The target was a bacterial DUF134 domain-containing protein.

Target sequence: MTKLQQIPLFQDELEAMRLCDGEELTQDDAGKNMGVSRGTVQRLLAVGRKKMVRALTEGKALIIKNEQ

Starting antibody Fv, numbered sequentially along each chain: VH: EVQLVESGGGVVQPGRSLRLSCAASGFTFSSYNMHWVRQAPGKGLEWVAVIRYDGSKKYYADSVKGRFTISRDNSKSTLYLQMNNLRAEDTAVYYCARNGDYDDDSPGNIWGPIGYWGQGTLVTVSS VL: QSVLTQPPSVSAAPGQKVTISCSGSSSILGRYDVSWYQQLPGTAPKLLIYDNNKRPSGIPDRFSGSKSGTSATLGITGLQTGDEADYYCGTLDFSRLSKVFGGGTKLTVL

Folding the sequences together gives this model.
């Protein structure tokens, strides 16, 4: 049986992308929604997007952390 | 100048309810997110709840969800904590606290540092 | 079983330096800024450090903070007997939508 290597995606990284990339909110509005600064949203997006691209290009699974 | 004065603490039996109030002065109350933080005797700090400056968002510690309700009346500059179905482990000093307005803290940053604290009010839950 | 781990106590003589550590997971300390709080005996807590390393007005510069990886450190130099207090680190746990505090560190100035 083949197991994919795993990349952990945290809930805040996913939520930032859902708000900005899925719902097309600005980073400022996503920050107000999440209760964090726009700079925090920018950091979460940078990390989350990198993880998504790596999972796709390297054939790895994204695993949502903190749902366990 | 910033003043937060808690009231409403006391001795109650398990299963009963109690409502805490916090009178705020020395700042524009409606511009700040507000917290309750508790400390059991001889123990550390435990965050309880937060409410956004406009009341539109509320979050609770898992230990109090479903039993406690945070609220505010901006016209009276007053924060409240309604505590239902009290348990012995709820015995603590309860602090009213305001977020800081330091450089990276805007009113939208509900999770920013907790900048100012009241003196606390003691709640004792015992039979 | 605090999400943030602090030593229960530290001690040093007047005039010396002490550090207080705060450790947590990469999902918490690796992601969000740390604040430090001082609680003098019989008093309410006071914000001492915010955003990992910044001091509110009125906090002397002998208090400092840093964060690296999953660890944060409060440094106190030129220890005074008035620094004898409990010290707490705090941060956001986004997965629980909660503020969390460390268990606290009692500083004794001997």
């Amino acid at each position: 049986m083949t197991k994919l290597q795993q990349i952990p995606l945290f809930q805040d990284e996913l939520e930032a992308m859902r708000l900005c990339d899925g719902e097309e909110l600005t980073q400022d509005d996503a920050g107000k929604n999440m209760g964090v600064s726009r700079g925090t949203v920018q950091r979460l997006l940078a990390v989350g997007r990198k993880k998504m691209v790596r999972a796709l290009t390297e054939g790895k699974a994204l695993i949502i952390k903190n749902e366990q | 100048e910033v003043q937060l004065v808690e009231s409403g603490g006391g001795v109650v039996q398990p299963g009963r309810s109690l409502r805490l109030s916090c009178a705020a002065s020395g700042f524009t109350f409606s511009s700040y997110n507000m917290h309750w933080v508790r400390q059991a005797p001889g123990k550390g700090l435990e965050w309880v709840a937060v409410i956004r400056y406009d009341g539109s968002k509320k979050y609770y510690a898992d230990s109090v969800k479903g039993r406690f309700t945070i609220s505010r009346d901006n016209s009276k500059s007053t924060l409240y904590l309604q505590m239902n179905n009290l348990r012995a482990e709820d015995t603590a000093v309860y602090y009213c606290a305001r977020n800081g307005d330091y450089d990276d803290d805007s009113p939208g940053n509900i999770w920013g540092p907790i900048g100012y604290w009241g003196q606390g009010t003691l709640v004792t839950v015992s039979s | 079983q605090s999400v943030l781990t602090q030593p229960p106590s530290v001690s040093a003589a007047p005039g010396q330096k002490v550090t207080i550590s705060c450790s947590g997971s990469s999902s918490i300390l690796g992601r969000y800024d740390v604040s430090w709080y001082q609680q003098l005996p019989g008093t309410a807590p006071k914000l001492l450090i915010y955003d990992n390393n910044k001091r509110p007005s009125g906090i002397p510069d002998r208090f400092s903070g840093s964060k690296s990886g999953t660890s944060a450190t409060l440094g106190i130099t030129g220890l005074q007997t008035g620094d004898e207090a409990d010290y707490y680190c705090g941060t956001l746990d986004f997965s629980r939508l909660s503020k969390v505090f460390g268990g606290g560190t009692k500083l004794t100035v001997l």

All structures and effects on binding described here were computed, not measured in a laboratory.

In the first round, VL R31→E in CDR-L1 was computed to be strongly negative for binding. The arginine had formed salt bridges with target D12 and E13, lain against F10 and made a backbone hydrogen bond to R43. The variant could not be placed reliably, probably because glutamate brought a negative charge to an acidic patch.

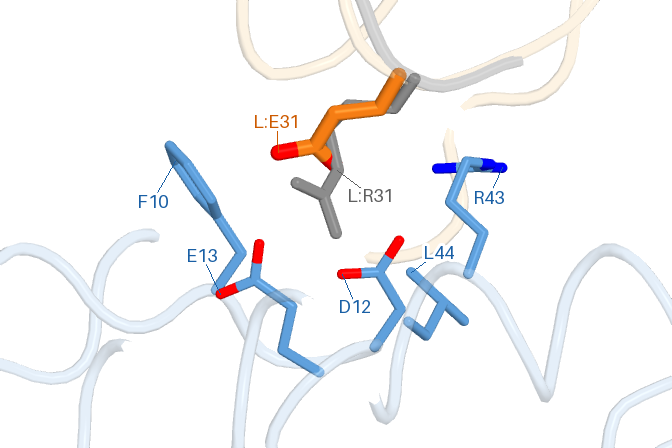
VL R31→E, overlaid on the earlier pose near target F10, D12, E13, R43 and L44, with the old side chain gray, the new one orange and target residues blue. In every panel, a dashed line is a polar contact in that particular model; the discussion ignores those that don't recur across predictions.

The neighboring VL Y32→R swap severely compromised predicted affinity. The tyrosine had both rested against target D12 and hydrogen-bonded to it, whereas arginine gave no dependable binding mode. A charge complementary to D12 was apparently no substitute for the ring and its hydroxyl.

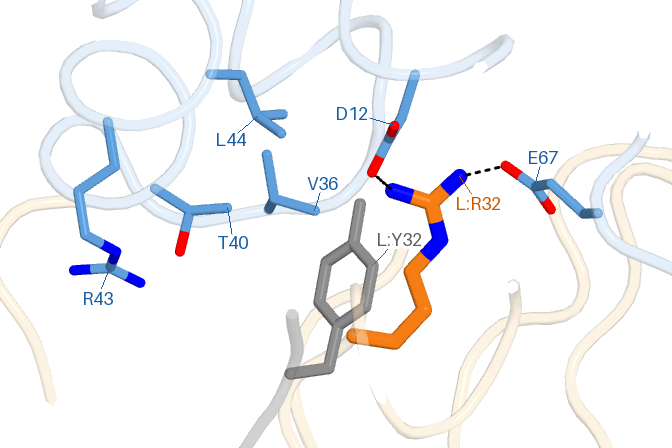
VL Y32→R among target D12, V36, T40, R43, L44 and E67.

The VL F94→V variant, altered in CDR-L3, was predicted to bind far worse. Phenylalanine had covered target Q11, D12 and M34, a surface that valine was probably too short to span, and the modelled complex became uncertain.

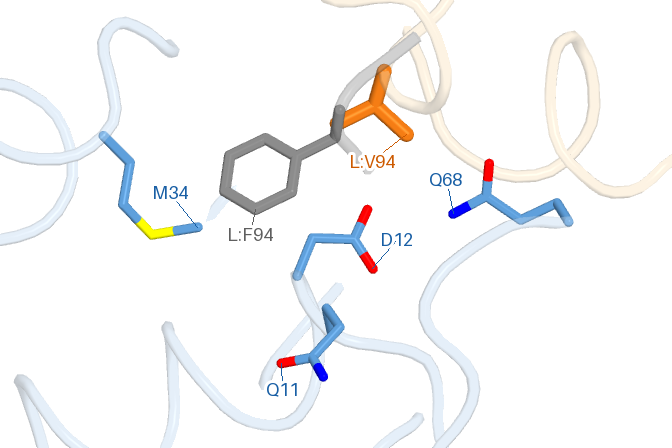
VL F94→V near target Q11, D12, M34 and Q68.

Introducing VH I110→K into CDR-H3 sharply lowered predicted affinity. Isoleucine had nestled against target G35, with a hydrogen bond joining their backbones. Lysine left the pose unresolved, perhaps because a charged group was poorly tolerated so close to the target's main chain.

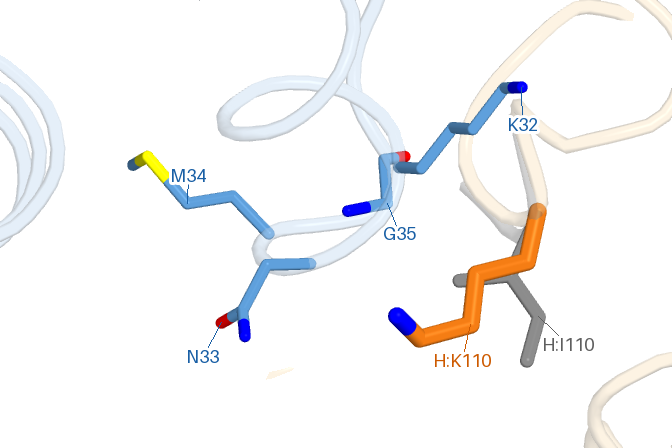
VH I110→K near target K32, N33, M34 and G35.

Against the running best, still the starting design, VH D104→S was computed to be flat for binding and was not kept. This CDR-H3 aspartate had only grazed target S37, and serine made no consistent contact, so the position seemed peripheral.

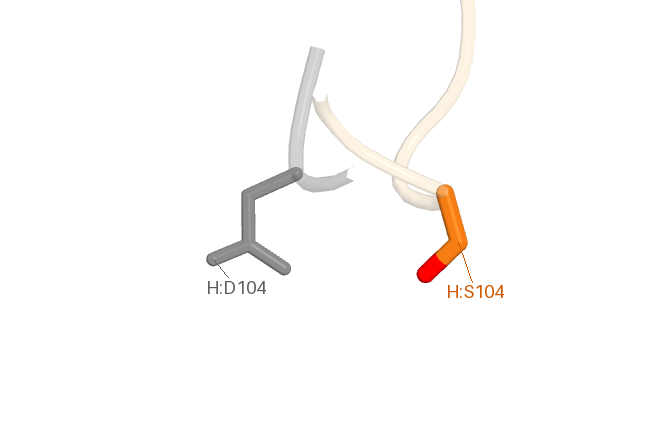
VH D104→S, with the old binder overlaid on the new pose and no target residue close enough to draw.

The VL L92→F swap in CDR-L3 boosted predicted affinity and gave a new running best. Leucine had scarcely reached target V36, but the larger ring settled against it, plausibly burying more hydrophobic surface. Elsewhere, VH N109 gained contact with target G35, and VL Y32 with target T40. VH K57 lost contact with target N33, and VH I110 lost its backbone hydrogen bond.

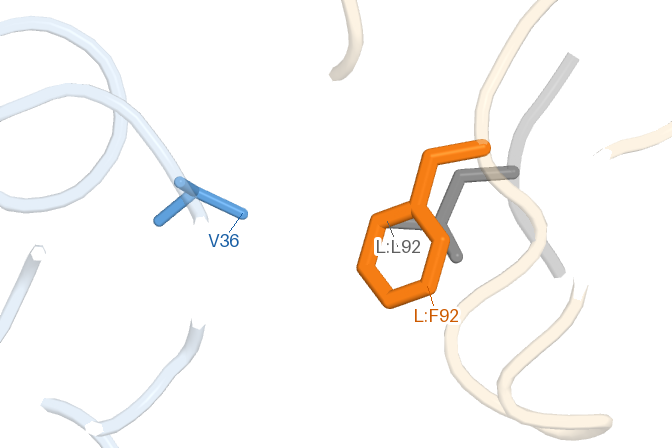
VL L92→F beside target V36.

The VH N109→Y variant was predicted to bind better, and this CDR-H3 swap was carried forward too. Asparagine had lain against target G35 and V36, while tyrosine met V36 and S37. The broad ring may have covered this loop more fully, although so modest a shift in contacts did not establish a cause.

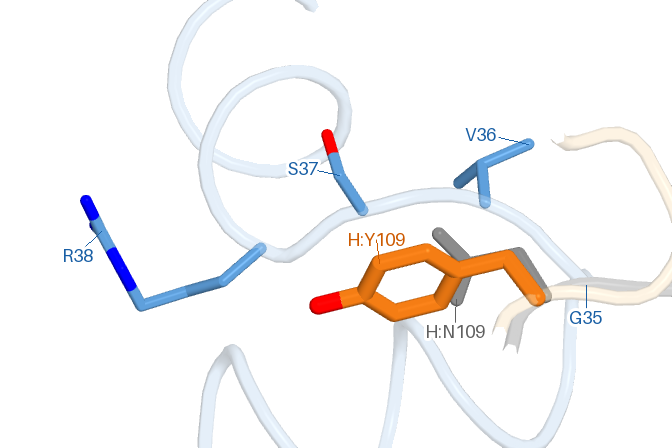
VH N109→Y near target G35, V36, S37 and R38.

Introducing VL F94→W left predicted affinity about the same, so phenylalanine stayed. In the running best it touched target Q11 and D12, whereas tryptophan touched D12, E15 and M34. Either aromatic ring appeared able to cover this patch.

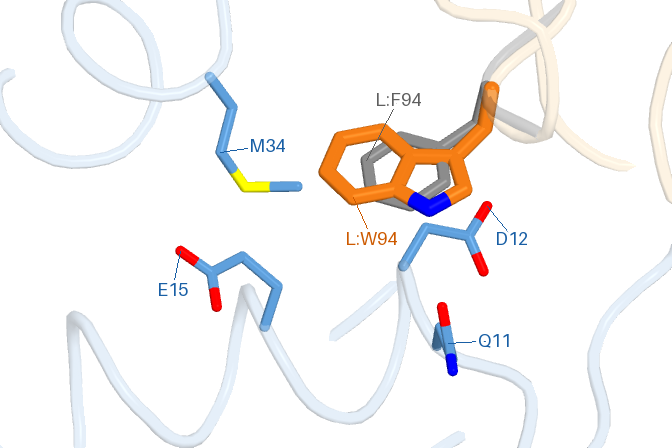
VL F94→W near target Q11, D12, E15 and M34.

In the next round, VL R31→I was computed to be positive for binding and joined the running best. Arginine, by then salt-bridged to target D12 and E67, gave way to an isoleucine that fitted against R43 and L44 and made a backbone hydrogen bond to R43. New contacts also linked VH I110 to target G35, VH W111 to target V36, and VL S27 to target F10. A snug nonpolar fit against the helix apparently outweighed salt bridges, which often contribute little when exposed to water.

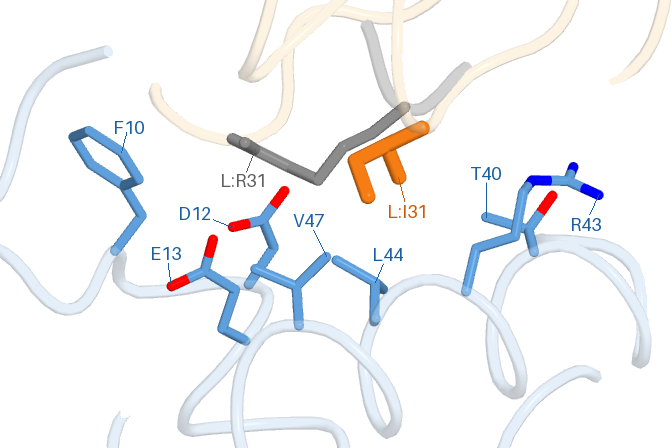
VL R31→I among target F10, D12, E13, T40, R43, L44 and V47.

The VL Y32→N swap weakened predicted affinity and was dropped. Tyrosine had lain against target D12 and T40 and hydrogen-bonded to D12, but asparagine merely brushed T40, probably for lack of reach. A new hydrogen bond from VL S25 to the backbone of target Q68 did not compensate.

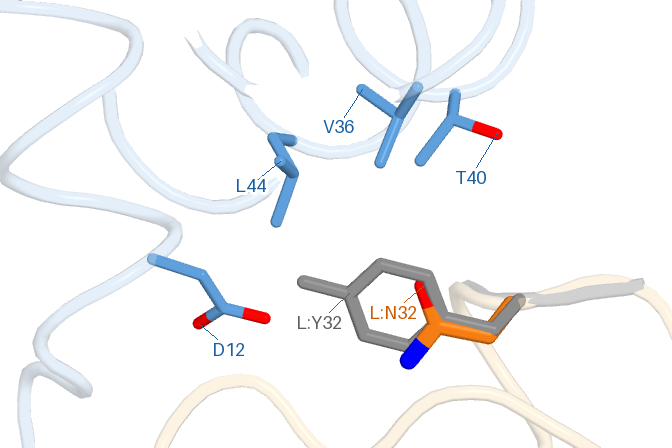
VL Y32→N near target D12, V36, T40 and L44.

The VL F94→I variant was expected to bind far worse. Phenylalanine now spanned target Q11, D12, E15 and M34, while isoleucine kept only D12 and picked up Q68. VL Y32 also traded its close fit against target D12 for contact with V36. Together with the valine and tryptophan results, this suggested that the site needed a broad aromatic face, not just hydrophobicity.

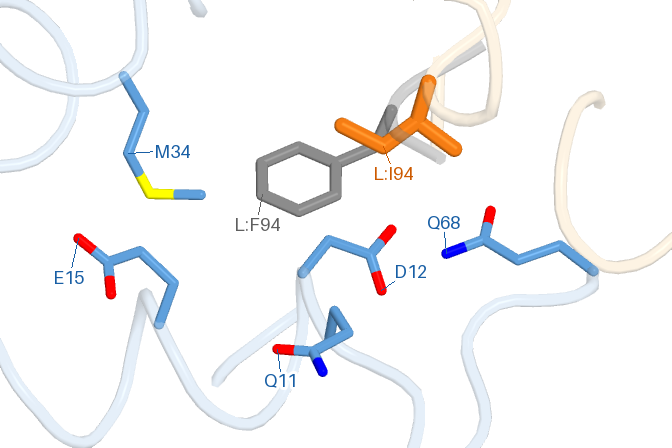
VL F94→I near target Q11, D12, E15, M34 and Q68.

Introducing the reversion VH Y109→N preserved predicted affinity, and tyrosine was retained. Tyrosine now touched target G35, V36 and S37, and asparagine kept G35 and V36. Tyrosine's earlier advantage thus did not reappear once VL I31 was present, and the contacts did not explain why.

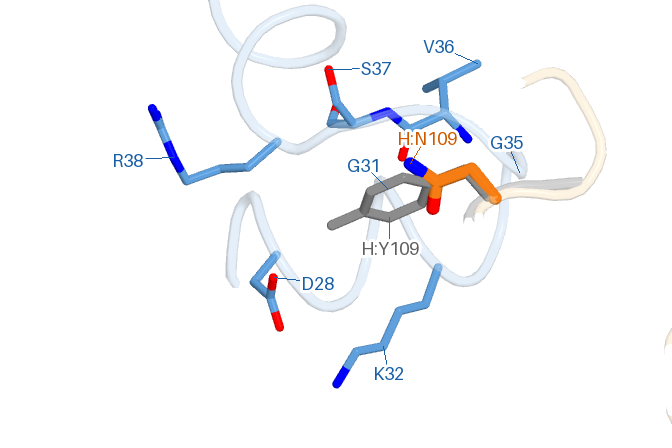
VH Y109→N near target G35, V36 and S37.

Computed against the running best, VH Y109→I was also flat for binding and was set aside. Isoleucine reached the same target residues as tyrosine, G35 through S37, although VL Y32 no longer sat closely against target D12. A ring seemed unnecessary at VH position 109.

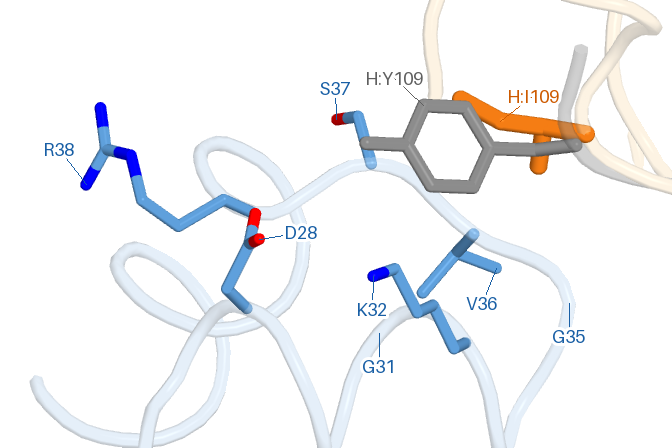
VH Y109→I beside the target loop of G35, V36 and S37.

The VL I31→L swap compromised predicted affinity and was not adopted. Leucine kept both the backbone hydrogen bond to target R43 and the contacts with R43 and L44, so the contacts did not account for the loss. Isoleucine's branch nearer the backbone may have suited the surface or the CDR loop better.

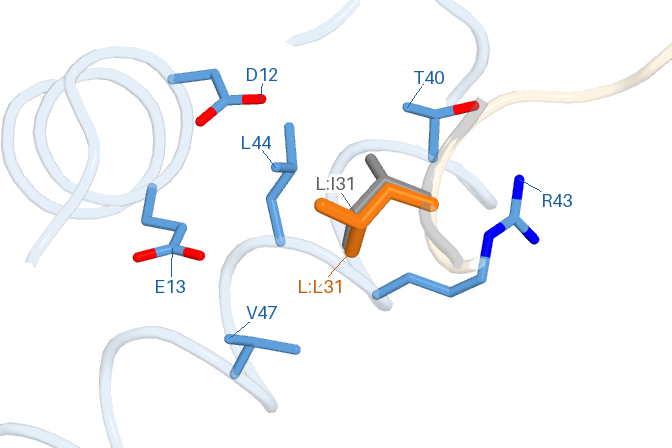
VL I31→L near target T40, R43, L44 and V47.

The VH Y109→V variant was predicted to bind about as well, leaving the running best unchanged. Of the target loop from G35 to S37, valine touched only V36. VH W111 lost its own contact with that residue, while VL S25 and S27 gained hydrogen bonds to the backbone of target Q68. The position again looked tolerant.

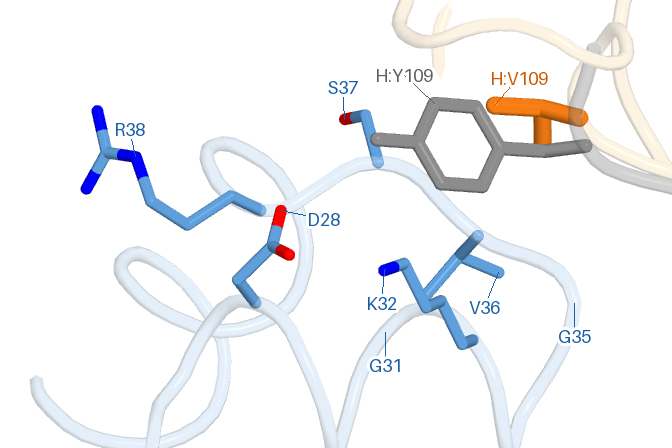
VH Y109→V near target G35, V36 and S37.

Introducing VL I31→G greatly lowered predicted affinity, so isoleucine remained. Glycine kept the backbone hydrogen bond to target R43 but had no side chain to set against R43 and L44. Contacts also disappeared between VH I110 and target G35, VH W111 and target V36, and VL Y32 and target D12. The lost bulk, perhaps with added loop flexibility, seemed to loosen the wider interface.

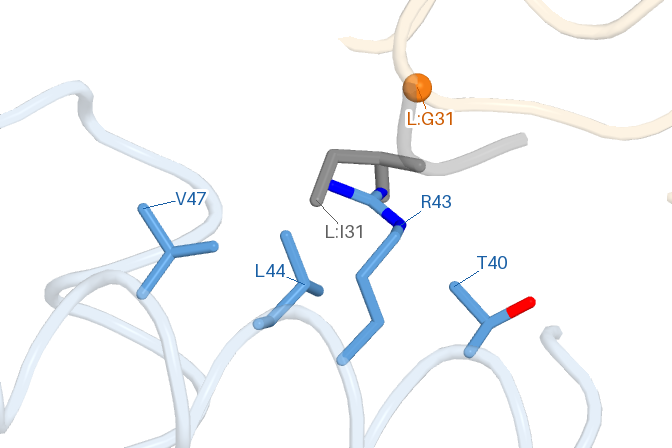
VL I31→G near target T40, R43, L44 and V47.

The best design overall carried VH N109→Y and VL R31→I/L92→F. It was predicted to bind far better than the starting design, with a confidently modelled interface.

Final sequence: VH: EVQLVESGGGVVQPGRSLRLSCAASGFTFSSYNMHWVRQAPGKGLEWVAVIRYDGSKKYYADSVKGRFTISRDNSKSTLYLQMNNLRAEDTAVYYCARNGDYDDDSPGYIWGPIGYWGQGTLVTVSS VL: QSVLTQPPSVSAAPGQKVTISCSGSSSILGIYDVSWYQQLPGTAPKLLIYDNNKRPSGIPDRFSGSKSGTSATLGITGLQTGDEADYYCGTFDFSRLSKVFGGGTKLTVL

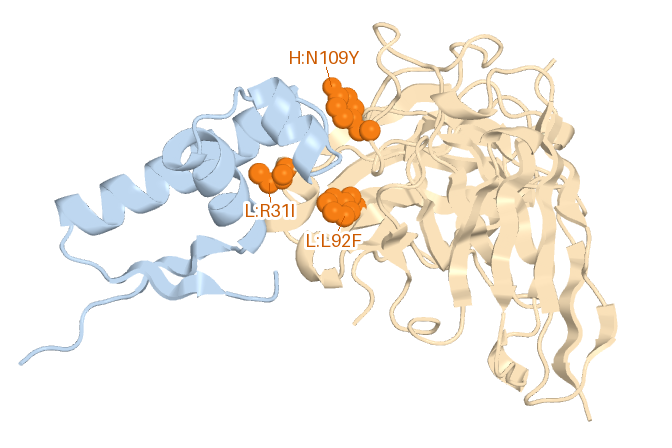
The final complex, with the target pale blue, the binder pale orange and the side chains changed from the start shown as orange spheres.

For this target, the predictions favored well-fitted hydrophobic and aromatic side chains in the VL loops. VL position 31 did best with isoleucine against target R43 and L44, and VL position 32 with tyrosine bonded to target D12 and touching T40. VL position 92 preferred phenylalanine over leucine at target V36, and VL position 94 needed phenylalanine or tryptophan over the target patch around D12, E15 and M34.

In CDR-H3, the modelled interface held VH I110 and W111 against target G35, with W111 supplying a backbone hydrogen bond, though W111 was never varied. VH position 109 ultimately accepted tyrosine, asparagine, isoleucine or valine, and VH D104 appeared dispensable. The predictions argued against glutamate, glycine or even leucine at VL 31, arginine or asparagine at VL 32, valine or isoleucine at VL 94, and lysine at VH 110.